# Fitting a helical minibinder to a MarR family protein

A phenylalanine sat on a loop, just after a histidine and a proline, at a site otherwise built mostly from helices. The target was a MarR family protein from Paenibacillus, and its partner was an 84-residue minibinder. All structures and outcomes here, however believable, were computed rather than measured.

Target sequence: MENQAETHRNPAVIKNLRRFIVQLGRLEKHPFVFGKAGPLTPGEIHTIDAIGPEGGVFMSEVAHRLAITKGAVTQMILRLEEKNLVRRTPNPADSRSTLVSLTDAGLEAYRAHEAMHLNFIRDLSSQLDEREIEIFDKCLEKLCRHLTTE

Starting binder: MTLEEAADRLKDVASKYDGSNEDELQQAMQELQQALQEEGYGDFSVFIDLITDLVFLADDDEYEEALSIAAKAILVLAKQYRQQ

Modelled complex:
């Protein structure tokens, strides 16, 4: 079965993937504006995502969701508090632990970032033909199943 | 490894991909992600992983279409970030 697809691979697809990786590096360093919060770095908005709209999340859980150290989460939370995007509250069940939630401004940033992802999906889907949409949907279903088992 | 070298290695491994060499493709993706992080681009690694997983999850007879979809996804992403 091996490598028959290799002789039929689309060179433009491989070239575009390589170009994207190069361009991604240039774009990722630029802060993006999400709602009225002003520019946010990718790390800041991903932390807002990890906290989520319901909030009440332990600092250790935020660190786990981001796959970074607790020290790095602490610094990120301090920066977001300075921007009035998150708040920390004592855990009523254990005053030694702290819960993190989004402020109203943080929630606005969260929703703007979510809309950016939905716009991405809409834009991508508009460029796919029926067979590509079918394949995309099937692959996304498999991916979602994979992610939920962790 | 430089980002250019990692991208070239990924291209080479992907051109040989048939599902049986998944370990090689995963290693090439990890090397690319590491090169991105070393050059300061680490925050998009999750998005790259998701797009790459589309290729891994395609059925063997849909591999070329999966690569086409991945390339289109990458271009849409780049376009959206340029508009910032």
């Amino acid at each position: 079965m091996e490598n028959q697809a290799e002789t039929h691979r689309n060179p433009a697809v491989i070239k575009n993937l390589r170009r994207f990786i190069v361009q991604l590096g240039r774009l990722e360093k630029h802060p993006f504006v999400f709602g009225k919060a002003g520019p946010l770095t990718p790390g800041e908005i991903h932390t807002i995502d990890a906290i989520g709209p319901e909030g009440g999340v332990f600092m250790s859980e935020v660190a786990h969701r981001l796959a970074i150290t607790k020290g790095a989460v602490t610094q990120m939370i301090l920066r977001l508090e300075e921007k009035n995007l998150v708040r920390r509250t004592p855990n009523p069940a254990d005053s030694r632990s702290t819960l993190v939630s989004l402020t109203d401004a943080g929630l606005e940033a969260y929703r703007a970032h979510e809309a950016m992802h939905l716009n991405f999906i809409r834009d991508l889907s508009s460029q796919l033909d029926e067979r590509e949409i079918e394949i995309f949907d099937k692959c996304l279903e498999k991916l979602c199943r994979h992610l939920t088992t962790e | 490894m430089t980002l250019e070298e990692a991208a070239d290695r990924l291209k080479d491994v992907a051109s040989k991909y048939d599902g049986s060499n998944e370990d090689e493709l995963q290693q090439a993706m990890q090397e690319l992600q590491q090169a991105l992080q070393e050059e300061g681009y680490g925050d998009f690694s999750v998005f790259i992983d998701l797009i790459t997983d589309l290729v891994f999850l395609a059925d063997d007879d849909e591999y070329e279409e999966a690569l086409s979809i991945a390339a289109k996804a990458i271009l849409v992403l780049a376009k959206q970030y340029r508009q910032q």

Each trial mutated the running best, initially the starting binder, which could not be placed on the target with confidence.

## The binder's helices and the target's C-terminal helix

Trial 1 changed L to Y at position 3, in binder helix 1. For this variant, expected binding was on par with the running best's. Neither had a reliable pose in which to read contacts, and the leucine stayed.

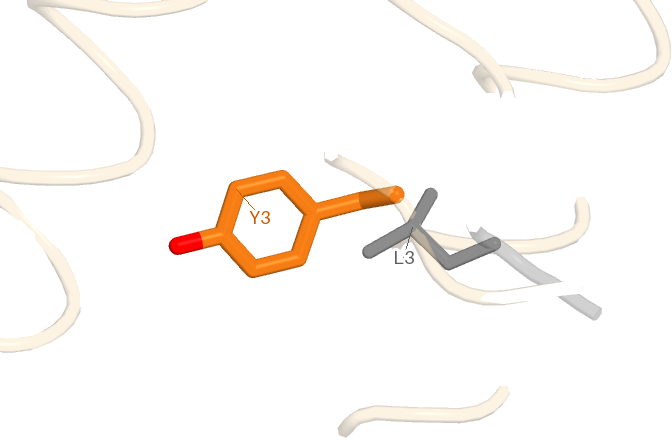
L to Y at position 3, old side chain gray and new orange, with no target residue (blue in close-ups) near enough to draw. The close-ups each come from a single predicted structure, whose polar contacts are dashed; the text goes by what most predictions agree on, which may be fewer bonds.

Trial 2 changed V to F at position 76, in helix 4. The variant's predicted affinity decreased. A small branched side chain had become a bulky ring, but the placement remained too uncertain to explain the loss.

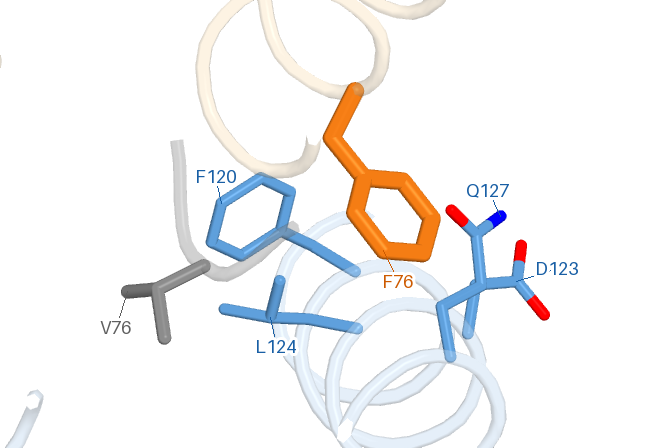
V to F at position 76, with target F120, D123, L124 and Q127.

Trial 3 combined L to E at position 57, in helix 3, with Y to T at position 81, in helix 4. The computed consequence was weakened binding. One mutation added a charge and the other removed a ring, and their effects could not be separated.

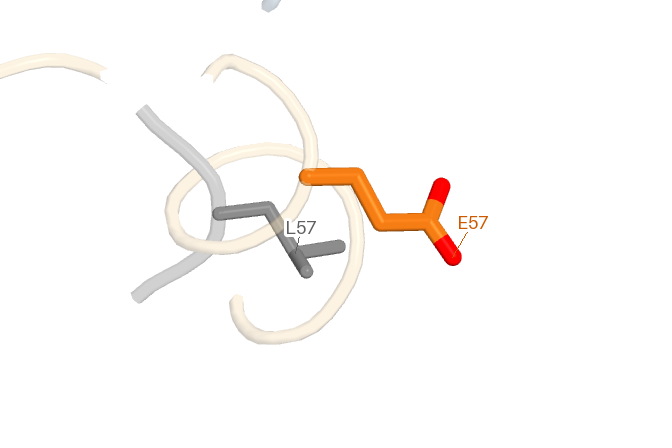
L to E at position 57, with no target residue near enough to draw.

Trial 4 changed A to S at position 58, in the loop after helix 3. Binding was expected to be weaker than the running best's. No trustworthy contacts showed why the added hydroxyl hurt.

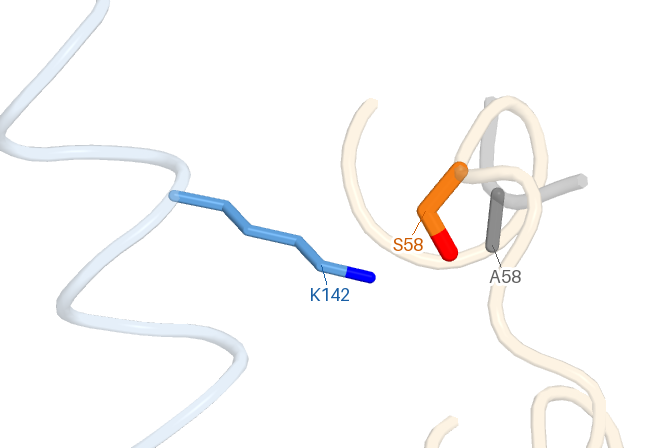
A to S at position 58, with target K142.

Trial 5 changed L to Y at position 54, in helix 3. Modelled affinity fell. Tyrosine is larger and more polar than leucine, but the unsettled pose left open whether either property mattered.

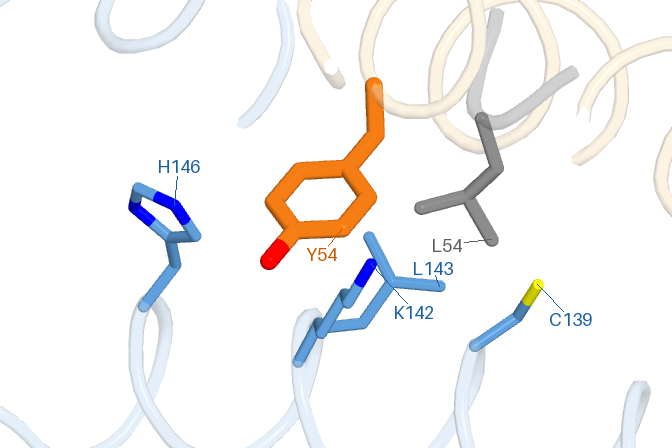
L to Y at position 54, with target C139, K142, L143 and H146.

Trial 6 changed L to D at position 57. The predicted result was weakened binding, again without a dependable pose. Both variants with an acid here had lost ground, suggesting that negative charge was a poor substitute for nonpolar surface.

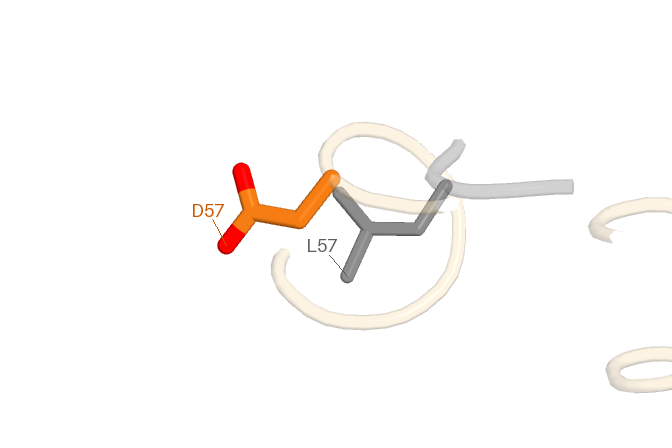
L to D at position 57, with no target residue within drawing range.

Trial 7 changed L to F at position 57. Binding was expected to be stronger than the running best's, and the mutation was carried forward. The binder now had a well-defined pose, with its F57 resting against target K142, L143 and H146 and hydrogen bonding to K142 through its own backbone. The broad ring probably covered this patch, including the lysine's hydrocarbon stem, better than leucine had.

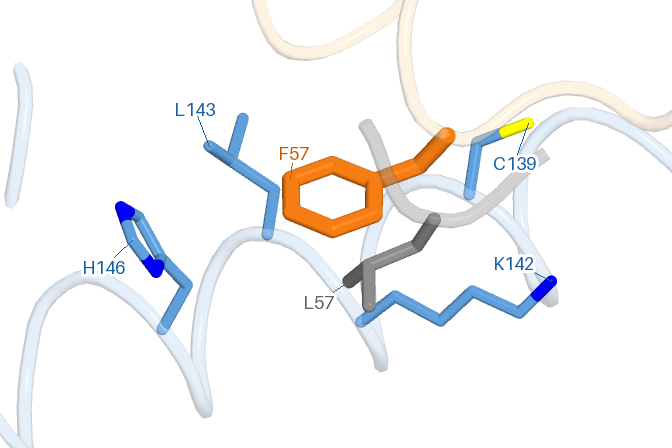
L to F at position 57, with target C139, K142, L143 and H146.

## Helix 3 and its flanking loops

Trial 8 paired G to L at position 42, in helix 3, with A to T at position 58. Predicted affinity decreased sharply. Binder G42 had made no lasting target contact, and A58 had only grazed target C139, yet the pose became uncertain. Added bulk may have disturbed either end of the helix, though the contacts did not explain so large a loss.

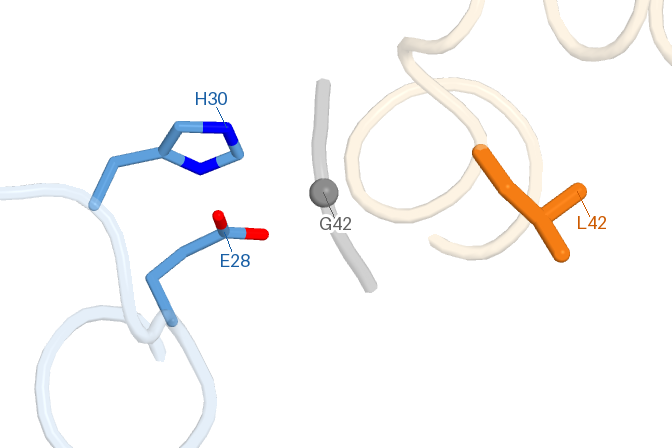
G to L at position 42, overlaid on the earlier pose with target E28 and H30.

Trial 9 combined L to A at position 50, in helix 3, with F to L at position 57. The modelled consequence was weakened binding, with no reliable placement. Binder L50 had lain against target F20, L24 and L27, which alanine would struggle to reach. The ring at position 57 vanished too, so neither mutation could be blamed alone.

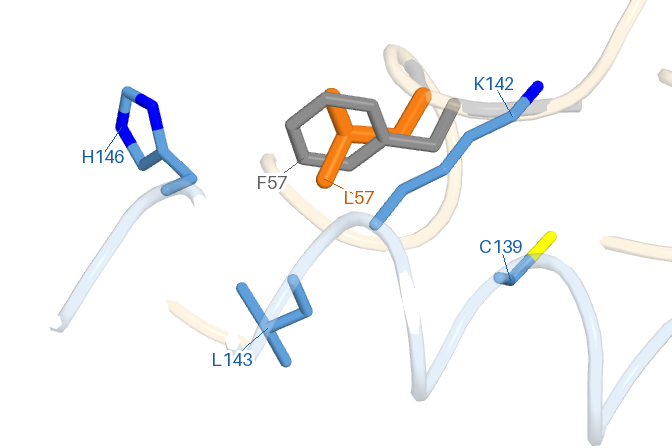
F to L at position 57, with target C139, K142, L143 and H146.

Trial 10 changed G to T at loop position 40 and Y to V at position 81. Expected binding matched the running best's, and neither mutation was kept. Position 40 made no persistent contact in either form, while valine gave up the tyrosine's contact with F32, the target's loop phenylalanine. Binder F47 also lost touch with target E28, and binder L77 with target F120. Those contacts appeared to be dispensable.

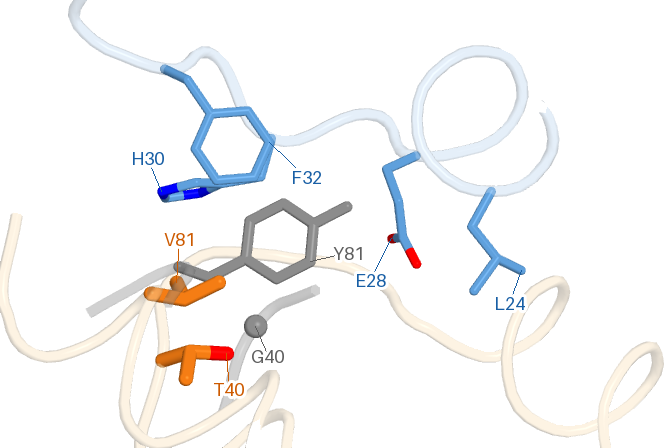
Y to V at position 81 and G to T at position 40, with target L24, E28, H30 and F32.

## Charged and nonpolar patches on the target's helices

Trial 11 changed E to L at position 62, in the loop before helix 4. Computed affinity dropped steeply, and the pose lost its definition. Binder E62 had formed salt bridges with target R131 and K138 while leaning on I135. Leucine could offer packing but no charge, which suggested that the ion pairs were the important part.

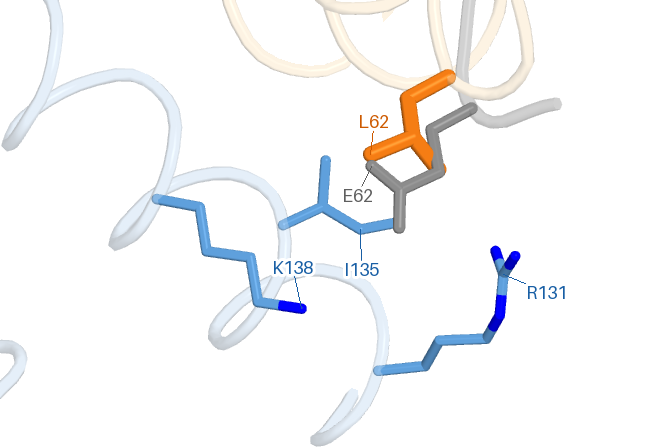
E to L at position 62, with target R131, I135 and K138.

Trial 12 combined V to F at position 76 with K to E at position 79, both in helix 4. The predicted consequence was greatly weakened binding, with an uncertain pose. Binder V76 had nestled against target F120, D123 and L124, and binder K79 had formed a salt bridge with that aspartate. Crowding and charge repulsion were both plausible. The phenylalanine had already fared worse in the starting binder, but the charge reversal was never tested alone.

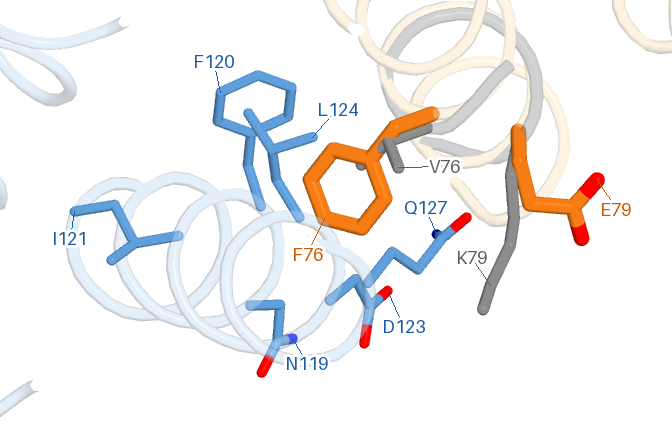
V to F at position 76 and K to E at position 79, overlaid on the earlier pose with target residues including F120, D123 and L124.

Trial 13 changed F to H at position 57. Binding was expected to be weaker than the running best's. The phenylalanine had covered target K142, L143 and H146, whereas the histidine variant had no secure placement. Considered alongside leucine and the acids, this smaller, more polar ring suggested that the patch favored a side chain both aromatic and hydrophobic.

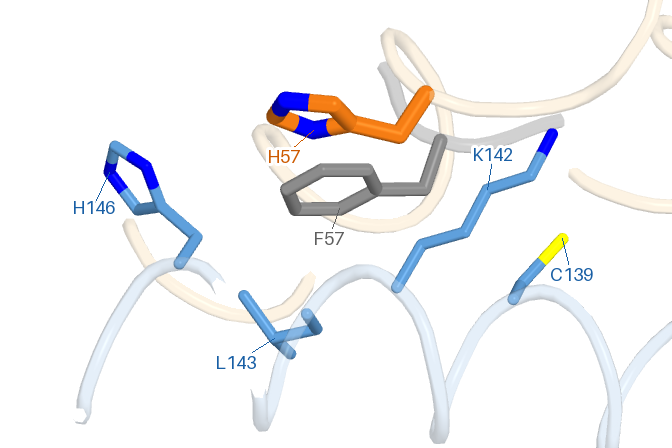
F to H at position 57, with target C139, K142, L143 and H146.

Trial 14 paired V to A at position 46, in helix 3, with A to V at position 73, in helix 4. Predicted affinity increased, and both mutations entered the running best. At position 73, valine kept the alanine's contact with target L124 and also reached F136, perhaps filling a hydrophobic gap. Position 46 went from pressing on target L27 to brushing it, while binder F47 gained contact with that leucine. Either adjustment, or both, could have supplied the benefit.

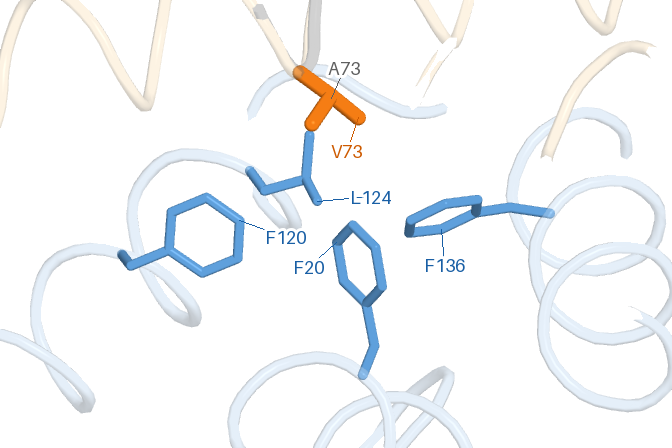
A to V at position 73, with target F20, F120, L124 and F136.

## Helix 3 and the target's two terminal regions

Trial 15 changed F to K at position 47, in helix 3. The computed consequence was greatly strengthened binding, and this variant became the running best. The phenylalanine had lain against target L24, L27 and E28. Lysine kept both leucine contacts and formed a salt bridge with E28, so its hydrocarbon stem and charged tip apparently suited both halves of this mixed patch.

Nearby, binder D43 gained contacts with target K29 and H30, including a hydrogen bond to the K29 backbone. The improvement came despite two lost hydrogen bonds, from the binder's F57 backbone to target K142 and from binder Q80 to the target's M116 backbone.

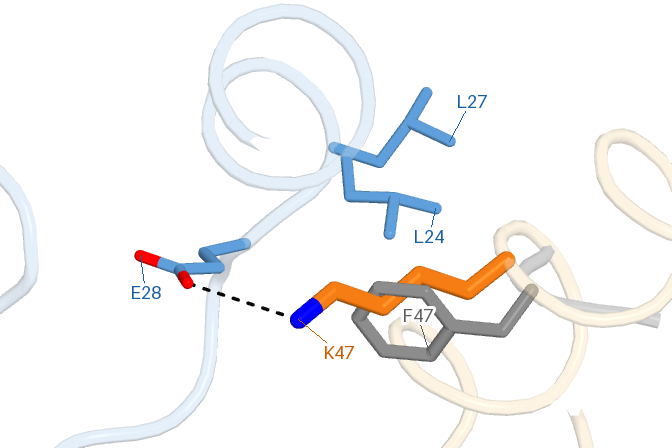
F to K at position 47, with target L24, L27 and E28.

Trial 16 changed L to W at position 54. Binding was expected to be far weaker than the running best's. The leucine had sat among target F136, C139, L140 and L143, and tryptophan touched all of these plus F20. Binder I69 and K72 gained contact with target L128, while binder L50 lost target L143. These shifts suggested that the large ring displaced the helices from a better fit, consistent with the earlier tyrosine result. Extra contacts did not guarantee a better interface.

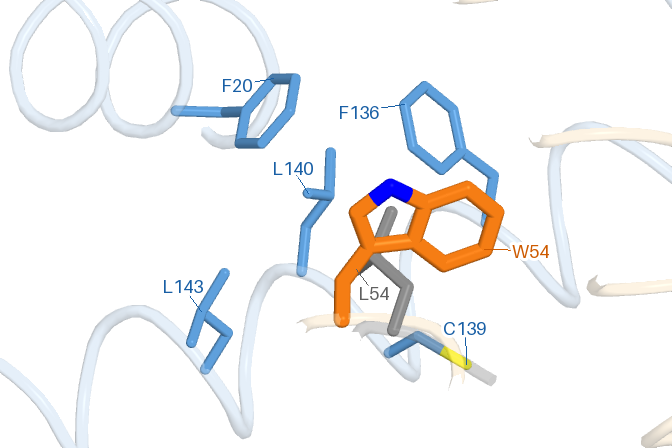
L to W at position 54, with target F20, F136, C139, L140 and L143.

## The ends of helix 4

Trial 17 combined A to V at position 14, in helix 1, with Q to Y at position 80, in helix 4. Modelled affinity was maintained, and neither mutation was retained. Position 14 had no stable target contact before or after. The glutamine had touched target M116, while tyrosine also packed against target N119 and F120 and hydrogen bonded to their backbones and to D123. The contacts did not explain why this richer network brought no gain.

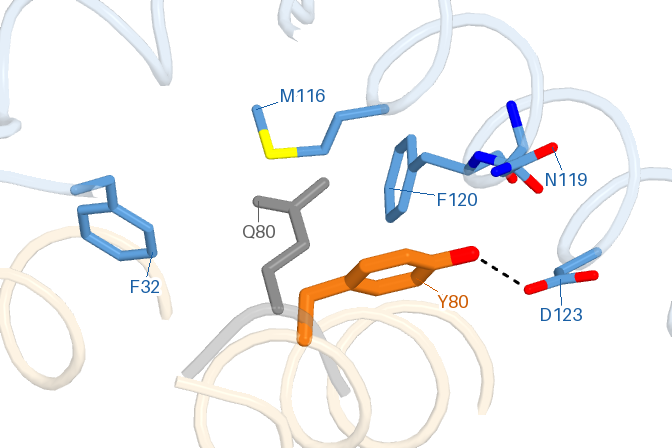
Q to Y at position 80, with target F32, M116, N119, F120 and D123.

Trial 18 changed E to D at position 65, early in helix 4. The predicted result was preserved binding, and the glutamate stayed. Both acids formed a salt bridge with target R131 and touched I135, so the site seemed to tolerate a shorter side chain of the same charge.

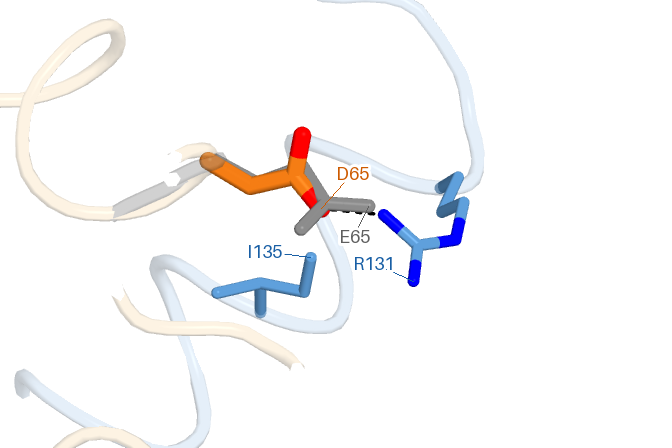
E to D at position 65, with target R131 and I135.

## The whole interface

The overall best design came from trial 15 and was predicted to bind far better than the start, with a confidently modelled interface. It carried V to A at position 46, F to K at position 47, L to F at position 57 and A to V at position 73.

Final binder: MTLEEAADRLKDVASKYDGSNEDELQQAMQELQQALQEEGYGDFSAKIDLITDLVFFADDDEYEEALSIAAKVILVLAKQYRQQ

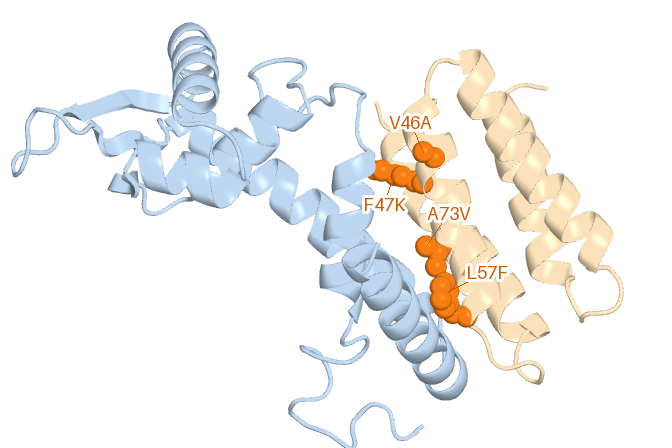
The final complex, with the target pale blue, the binder pale orange and side chains that differ from the start as orange spheres.

The predictions favored a hydrophobic face on binder helices 3 and 4, with side chains sized to fit. Phenylalanine was the best residue tried at position 57, against target K142, L143 and H146. Leucines at positions 50 and 54 met the target's nonpolar surface around F20 and L143, while valines at positions 73 and 76 met it around L124. The valine at position 73 was favored in company with alanine at position 46.

Around that face, the predictions favored complementary charges, most clearly lysine at position 47 for target E28 and glutamate at position 62 for the target's R131 and K138 patch. Lysine at position 79 paired with target D123, and either acid served at position 65.

The changes to avoid, on these predictions, were large rings at positions 54 and 76, acids or histidine at position 57, and loss of the acid at position 62. Replacing the alanine at position 58 also looked unfavorable, as did reversing the charge at position 79, though that evidence came only from a paired mutation.